The binder covered a mostly helical surface of a DUF7344 domain-containing protein from Halobellus inordinatus. There the target's first and last helices, together with a short stretch from the middle of its chain, presented nonpolar side chains among arginines and acidic residues.

The target sequence was: MDDRRRRYVLYALAEDPEWTLQELATRLVAWEEGVEDDDVGPHCRERRYISLYHTHLPKLADEDVVEFDADAERITSGERAAEVIEFLAAVE

The starting design was a 67-residue helical minibinder: SEFDREVEALKRELGDPEVERKLEAALEILRRKVEAGEIRSEEEARRLFEMILELARDRAEEKRAAQ

Modelled complex:
């Protein structure tokens, strides 16, 4: 489950190289629940926001997969993002 | 090693020679990047590849659960 959310972060970066944390949390809920972004409730979004902020984005940033500015709450592609995305596609 | 066992387990789960070749090629690419100084150490390369394996394993599990 935690690895799945980190995988979804990489899918998001494949679509757009720049995200706010709120946008990313919304997108994770939409993918996990099978709903549109506009239908994502604030409680569900908050849960993903917390796990992204404290767990998933720091782990990805430690490996240079994302650049996570925690103060600005912005996420961009890290130096290794393209390599990881390519390898994930191999196992699809 | 534990890393090698994880790679072999993933290959068996997928049963796809193409995936196997890509994973082995990825290891060689990471090793060459360490030698060229693009990745600071083999330890950093190993941690990155371990993250890739975790993510690939999760995807394989997701596929099986969806069947």
């Amino acid at each position: 489950m935690d690895d799945r959310r980190r995988r979804y972060v990489l899918y998001a970066l494949a679509e757009d190289p720049e995200w706010t944390l709120q946008e990313l949390a919304t997108r994770l809920v939409a993918w996990e629940e099978g709903v549109e972004d506009d239908d994502v409730g604030p409680h569900c979004r908050e849960r993903r926001y917390i796990s992204l902020y404290h767990t998933h984005l720091p782990k990805l940033a430690d490996e240079d997969v994302v650049e996570f500015d925690a103060d600005a709450e912005r996420i961009t592609s890290g130096e290794r993002a393209a390599e990881v995305i390519e390898f994930l596609a191999a196992v699809e | 090693s534990e890393f090698d066992r994880e790679v072999e387990a993933l290959k068996r789960e997928l049963g796809d020679p193409e995936v196997e070749r890509k994973l082995e090629a990825a290891l060689e690419i990471l090793r060459r990047k360490v030698e060229a100084g693009e990745i600071r150490s083999e330890e950093e390369a190993r941690r990155l590849f371990e993250m890739i394996l975790e993510l690939a394993r999760d995807r394989a599990e997701e596929k099986r659960a969806a069947q």

Every structure and binding effect described here was computed, not measured. Each design was made from the best sequence so far, called the parent sequence, and compared with it.

## Design 1: L48K

With L48K, predicted affinity fell. Leu48, in the binder's third helix, had rested against target Arg80, and the mutant could not be placed reliably on the target. Lysine probably fitted poorly beside another positive side chain.

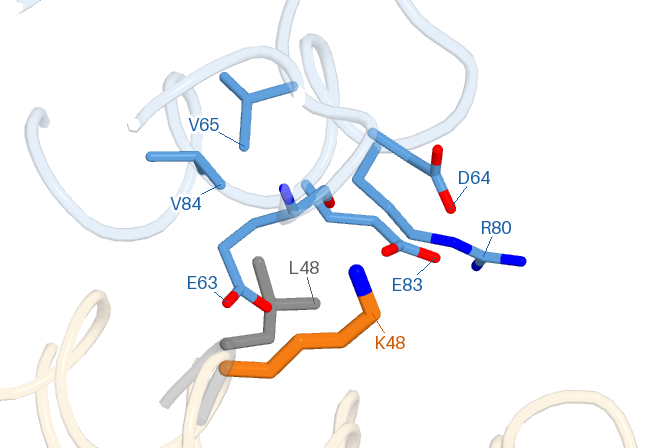
L48K is overlaid on the earlier pose near target Glu63, Arg80 and Val84, with the old side chain gray, the new one orange and target residues blue. Here and below, any dashes link polar atoms that lie close in one sampled model; the text counts only contacts that most of the models share.

## Design 2: K63H

K63H scored below the parent sequence. Binder Lys63, late in the third helix, had hydrogen-bonded to the backbone of target Val91 and Glu92. The shorter histidine may have been unable to reach that far, though no dependable model showed its position.

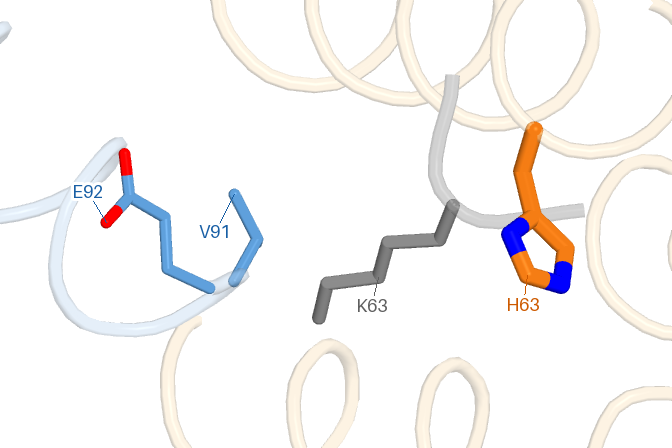
K63H is shown beside target Val91 and Glu92.

## Design 3: L55F

Predicted affinity rose with L55F, and the mutation was kept. Leu55, in the binder's third helix, had touched target Asp3, Arg6, Arg7 and Leu88. Phenylalanine retained Arg7 and Leu88 and reached Leu10, Val84, Phe87 and Val91, suggesting that its larger ring filled a hydrophobic pocket. The binder also shifted: its Ala26 left target Phe87, and its Lys22 moved from target Ala90 to Val91 and Glu92.

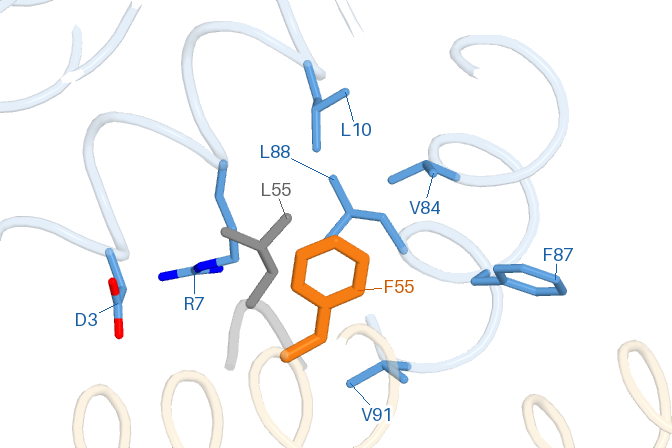
L55F is shown among target Arg7, Leu10, Val84, Phe87, Leu88 and Val91.

## Design 4: K33N/I39H/A56E

K33N/I39H/A56E scored far below the parent sequence. Binder Lys33 had formed a salt bridge with target Glu86 and lain against Phe87, while binder Ile39 and Ala56 had only grazed target Glu83 and Val91, respectively. No reliable complex emerged. Shortening residue 33 or putting a charge near the valine could have been responsible, but the effects were not separated.

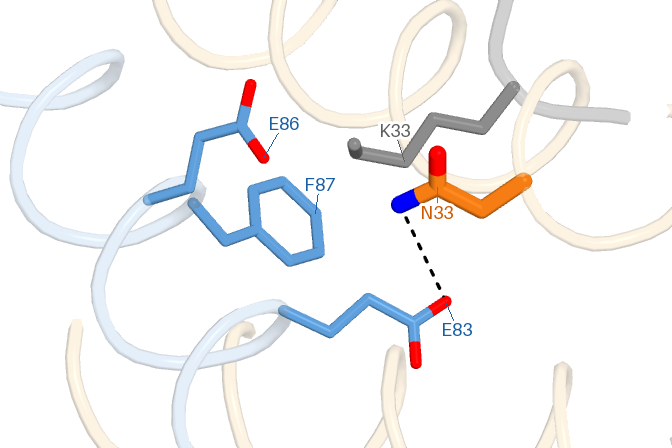
K33N is shown with target Glu83, Glu86 and Phe87.

## Design 5: F3Y/K33Y

F3Y/K33Y had higher predicted affinity and became the parent sequence. In the binder's second helix, Tyr33 replaced the salt bridge to target Glu86 with a hydrogen bond and lay across Glu83, Glu86 and Phe87. A ring bearing a hydroxyl plausibly suited this partly acidic, partly aromatic patch. Binder residue 3 made no lasting target contact in either form, although a contribution from it could not be excluded.

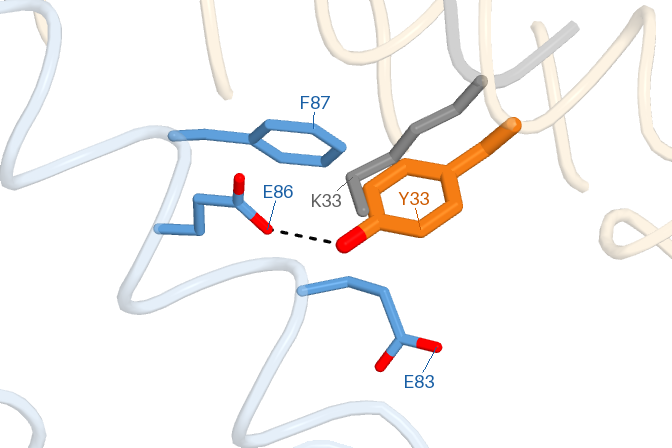
K33Y is shown against target Glu83, Glu86 and Phe87.

## Design 6: E20A/E38V

E20A/E38V scored above the parent sequence, and both mutations were carried forward. Glu38, in a binder loop, had made a backbone hydrogen bond with target Arg80, whereas valine only brushed Arg80 and Glu83. Binder Leu48 gained contact with Arg80, and binder residue 20 stayed out of the interface. These contacts did not clearly explain the gain; removing negative charge may have helped against an acidic target.

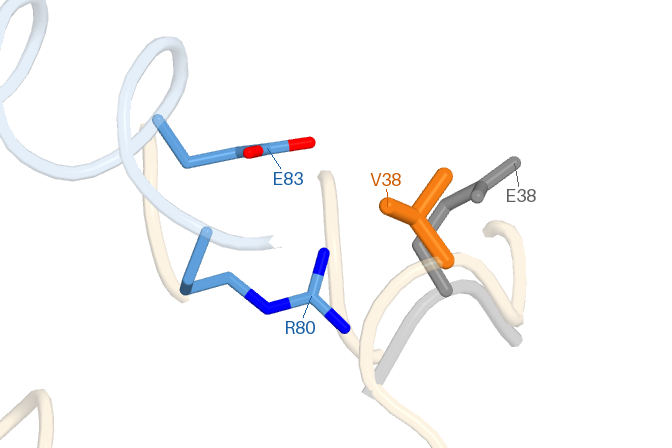
E38V is shown near target Arg80 and Glu83.

## Design 7: V38E/M51L

Predicted affinity was lower for V38E/M51L. Binder Glu38 recovered its backbone hydrogen bond and binder Arg40 paired with target Glu79, but binder Leu48 lost target Arg80. In the third helix, binder Met51 had touched target Glu63, Val65 and Val84, and the shorter, branched leucine missed Val65. Either mutation could have caused the decline.

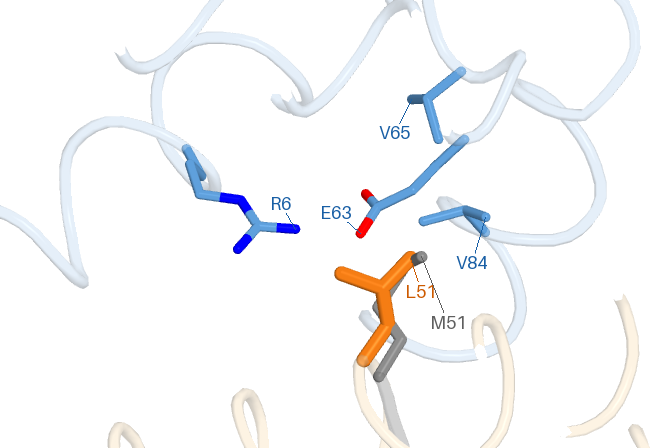
M51L is shown with target Arg6, Glu63, Val65 and Val84.

## Design 8: R59K

R59K left predicted affinity essentially unchanged and was not adopted. Both side chains reached from the binder's third helix to target Val91, and lysine also touched Glu92. One long, positive residue apparently served about as well as the other.

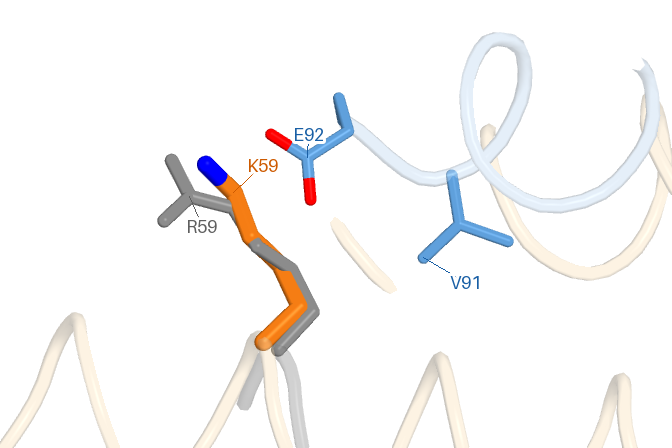
R59K is shown beside target Val91 and Glu92.

## Design 9: K22F/E62Q

Predicted affinity fell sharply with K22F/E62Q. Binder Lys22 had hydrogen-bonded to the backbone of target Glu92, and binder Glu62 had formed a salt bridge with target Arg7. The mutant's placement was uncertain. A phenyl ring cannot donate that hydrogen bond and glutamine has no charge, so either loss may have mattered.

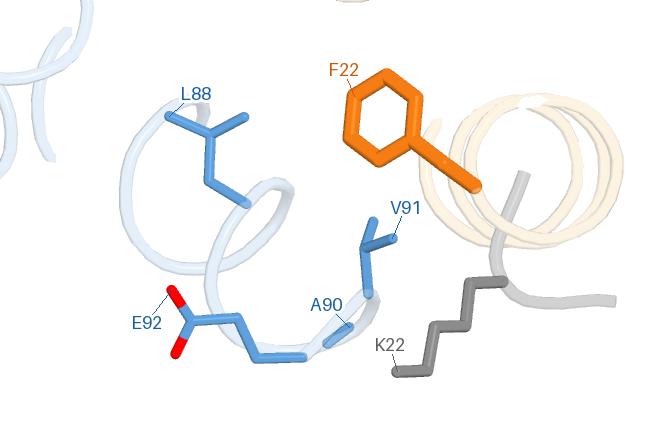
K22F is shown near target Leu88, Ala90, Val91 and Glu92.

## Design 10: Y33K/F55L

The double reversion Y33K/F55L scored far below the parent sequence. Binder Lys33 made a salt bridge with target Glu83 in place of tyrosine's broad contact, and binder Leu55 lost target Leu10, Val84, Phe87 and Val91. The binder shifted and resumed several of its starting contacts. This supported the value of the two rings without apportioning it.

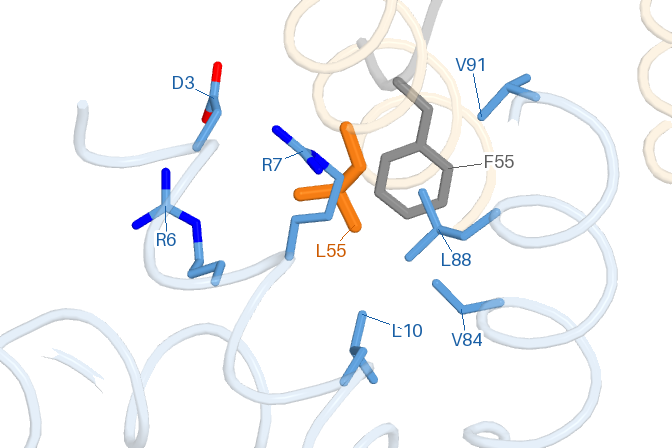
F55L is shown among target Asp3, Arg7, Leu10, Val84, Leu88 and Val91.

## Design 11: L30F/M51N/I52M

For L30F/M51N/I52M, predicted affinity was much lower. Binder Leu30 and Ile52 had both pressed against target Phe87, while binder Met51 had reached target Val65 and Val84. Crowding around the ring or a polar asparagine beside the valines might have explained the result, but there was no trustworthy structure to check.

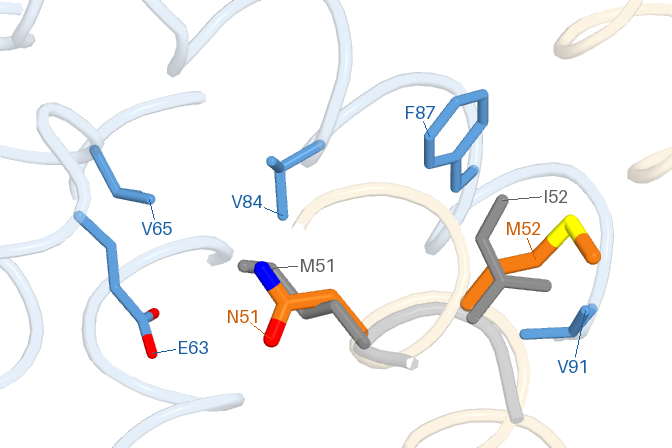
M51N and I52M are shown with target Glu63, Val65, Val84, Phe87 and Val91.

## Design 12: I52E

With I52E alone, predicted affinity fell steeply. Binder Ile52 had offered a nonpolar surface to target Phe87, and the mutant had no convincing bound arrangement. Burying a carboxylate against that ring would probably have cost it its hydration without supplying a charged partner.

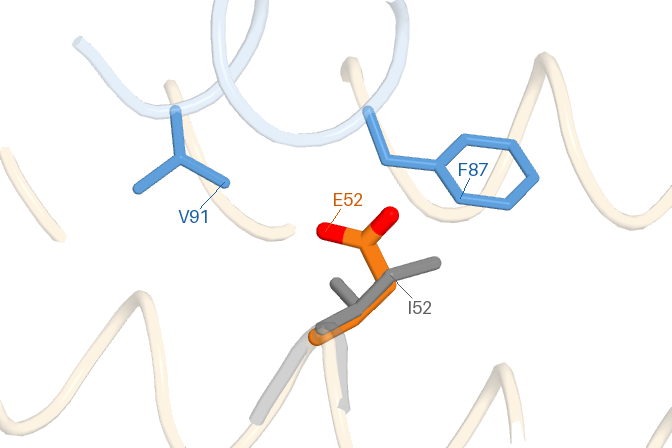
I52E is overlaid on the earlier pose beside target Phe87 and Val91.

## Design 13: Y33K/L48V/A56I

Y33K/L48V/A56I scored far below the parent sequence. Binder Lys33 still touched target Glu83 and Phe87 and paired with Glu86, and binder Ile56 met target Val91 more fully than alanine had. However, binder Val48 fell short of target Arg80, and binder Glu44 lost its salt bridge to that arginine and lay near the like charge of target Glu83. These changes and the missing tyrosine ring may have outweighed the added packing.

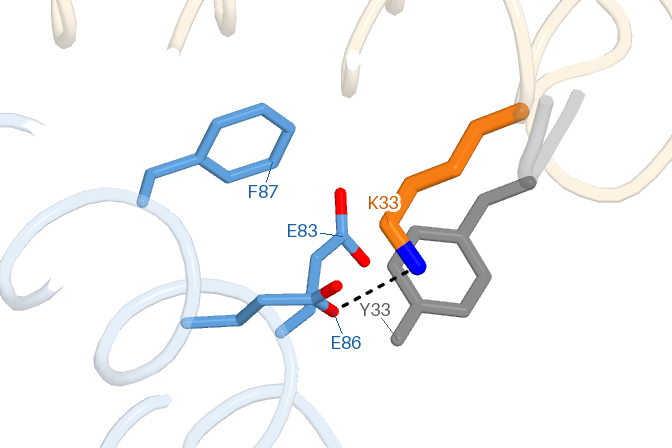
Y33K is shown with target Glu83, Glu86 and Phe87.

## Design 14: I29H

I29H gave a much lower predicted affinity. Ile29, in the binder's second helix, had sat against target Glu86 and Phe87, but histidine only skimmed Glu86. The binder shifted, and its Lys22 lost target Val91 and Glu92. The branched, nonpolar side chain seemed to have helped hold this helix in register.

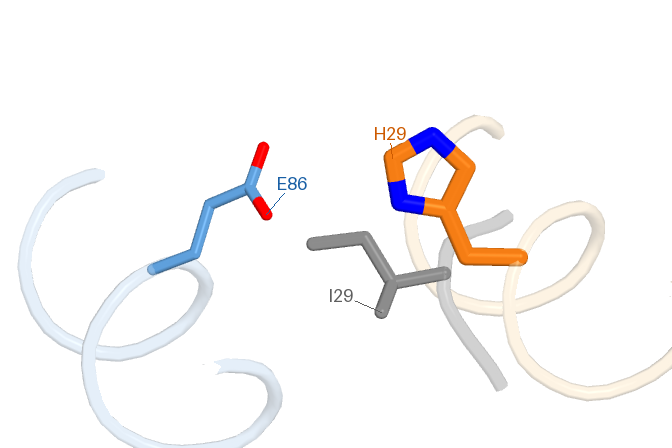
I29H is shown near target Glu86, with the old binder overlaid on the new pose.

## Design 15: M51R/R59I

Predicted affinity fell a long way with M51R/R59I. Binder Met51 had lain against target Glu63, Val65 and Val84, and binder Arg59 against target Val91. The mutant could not be positioned with confidence. Arginine at 51 may have been too bulky or polar for the valines, despite the nearby glutamate, but R59I could also have contributed.

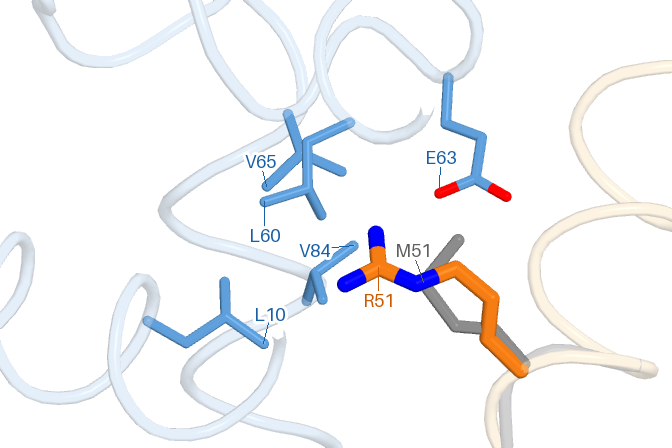
M51R is overlaid on the earlier pose among target Leu10, Leu60, Glu63, Val65 and Val84.

## Design 16: K22R/D58N/R59Y

K22R/D58N/R59Y scored above the parent sequence and replaced it. Binder Arg22 hydrogen-bonded to the backbone of target Val91 as well as Glu92. At binder position 58, asparagine gave up a salt bridge to target Arg7 but turned a likely repulsion from Asp3 into a hydrogen bond. Binder Tyr59 covered target Glu92 in addition to Val91, while binder Glu54 lost its salt bridge to target Arg6. No single mutation could be credited with the gain.

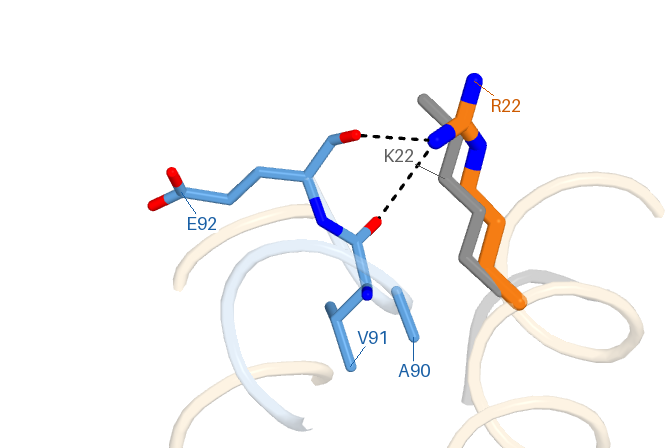
K22R is shown beside target Ala90, Val91 and Glu92.

## The resulting binder

Design 16 was the best overall, with a predicted affinity far higher than that of the starting design and a confidently modelled interface. It carried F3Y/E20A/K22R/K33Y/E38V/L55F/D58N/R59Y.

Its sequence was: SEYDREVEALKRELGDPEVARRLEAALEILRRYVEAGVIRSEEEARRLFEMILEFARNYAEEKRAAQ

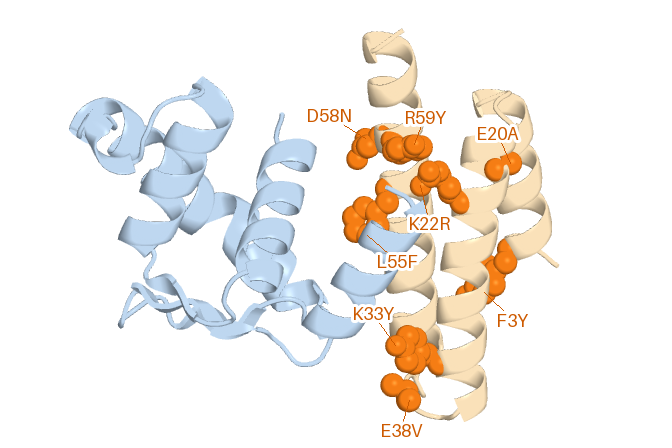
The whole final complex is shown with the target pale blue, the binder pale orange and side chains that differ from the start as orange spheres.

The predictions favored a hydrophobic center built around target Phe87. Phenylalanine at binder position 55 reached the pocket lined by target Leu10, Val84, Phe87, Leu88 and Val91, supported by nonpolar binder residues Ile29, Leu30, Leu48, Met51 and Ile52. Single mutations gave the clearest evidence at 29, 48, 52 and 55.

At the rim, the predictions favored hydrogen-bonding side chains: binder Tyr33 for target Glu86, Arg22 for the backbone at the target's C-terminus, and Asn58 for target Asp3. Binder Tyr59 lay over target Val91, and binder Glu62 paired with target Arg7. These preferences came from combined mutations and were less certain. The changes to avoid were charged or polar residues in the nonpolar center, histidine in place of Lys63, and loss of the aromatic pair at binder positions 33 and 55.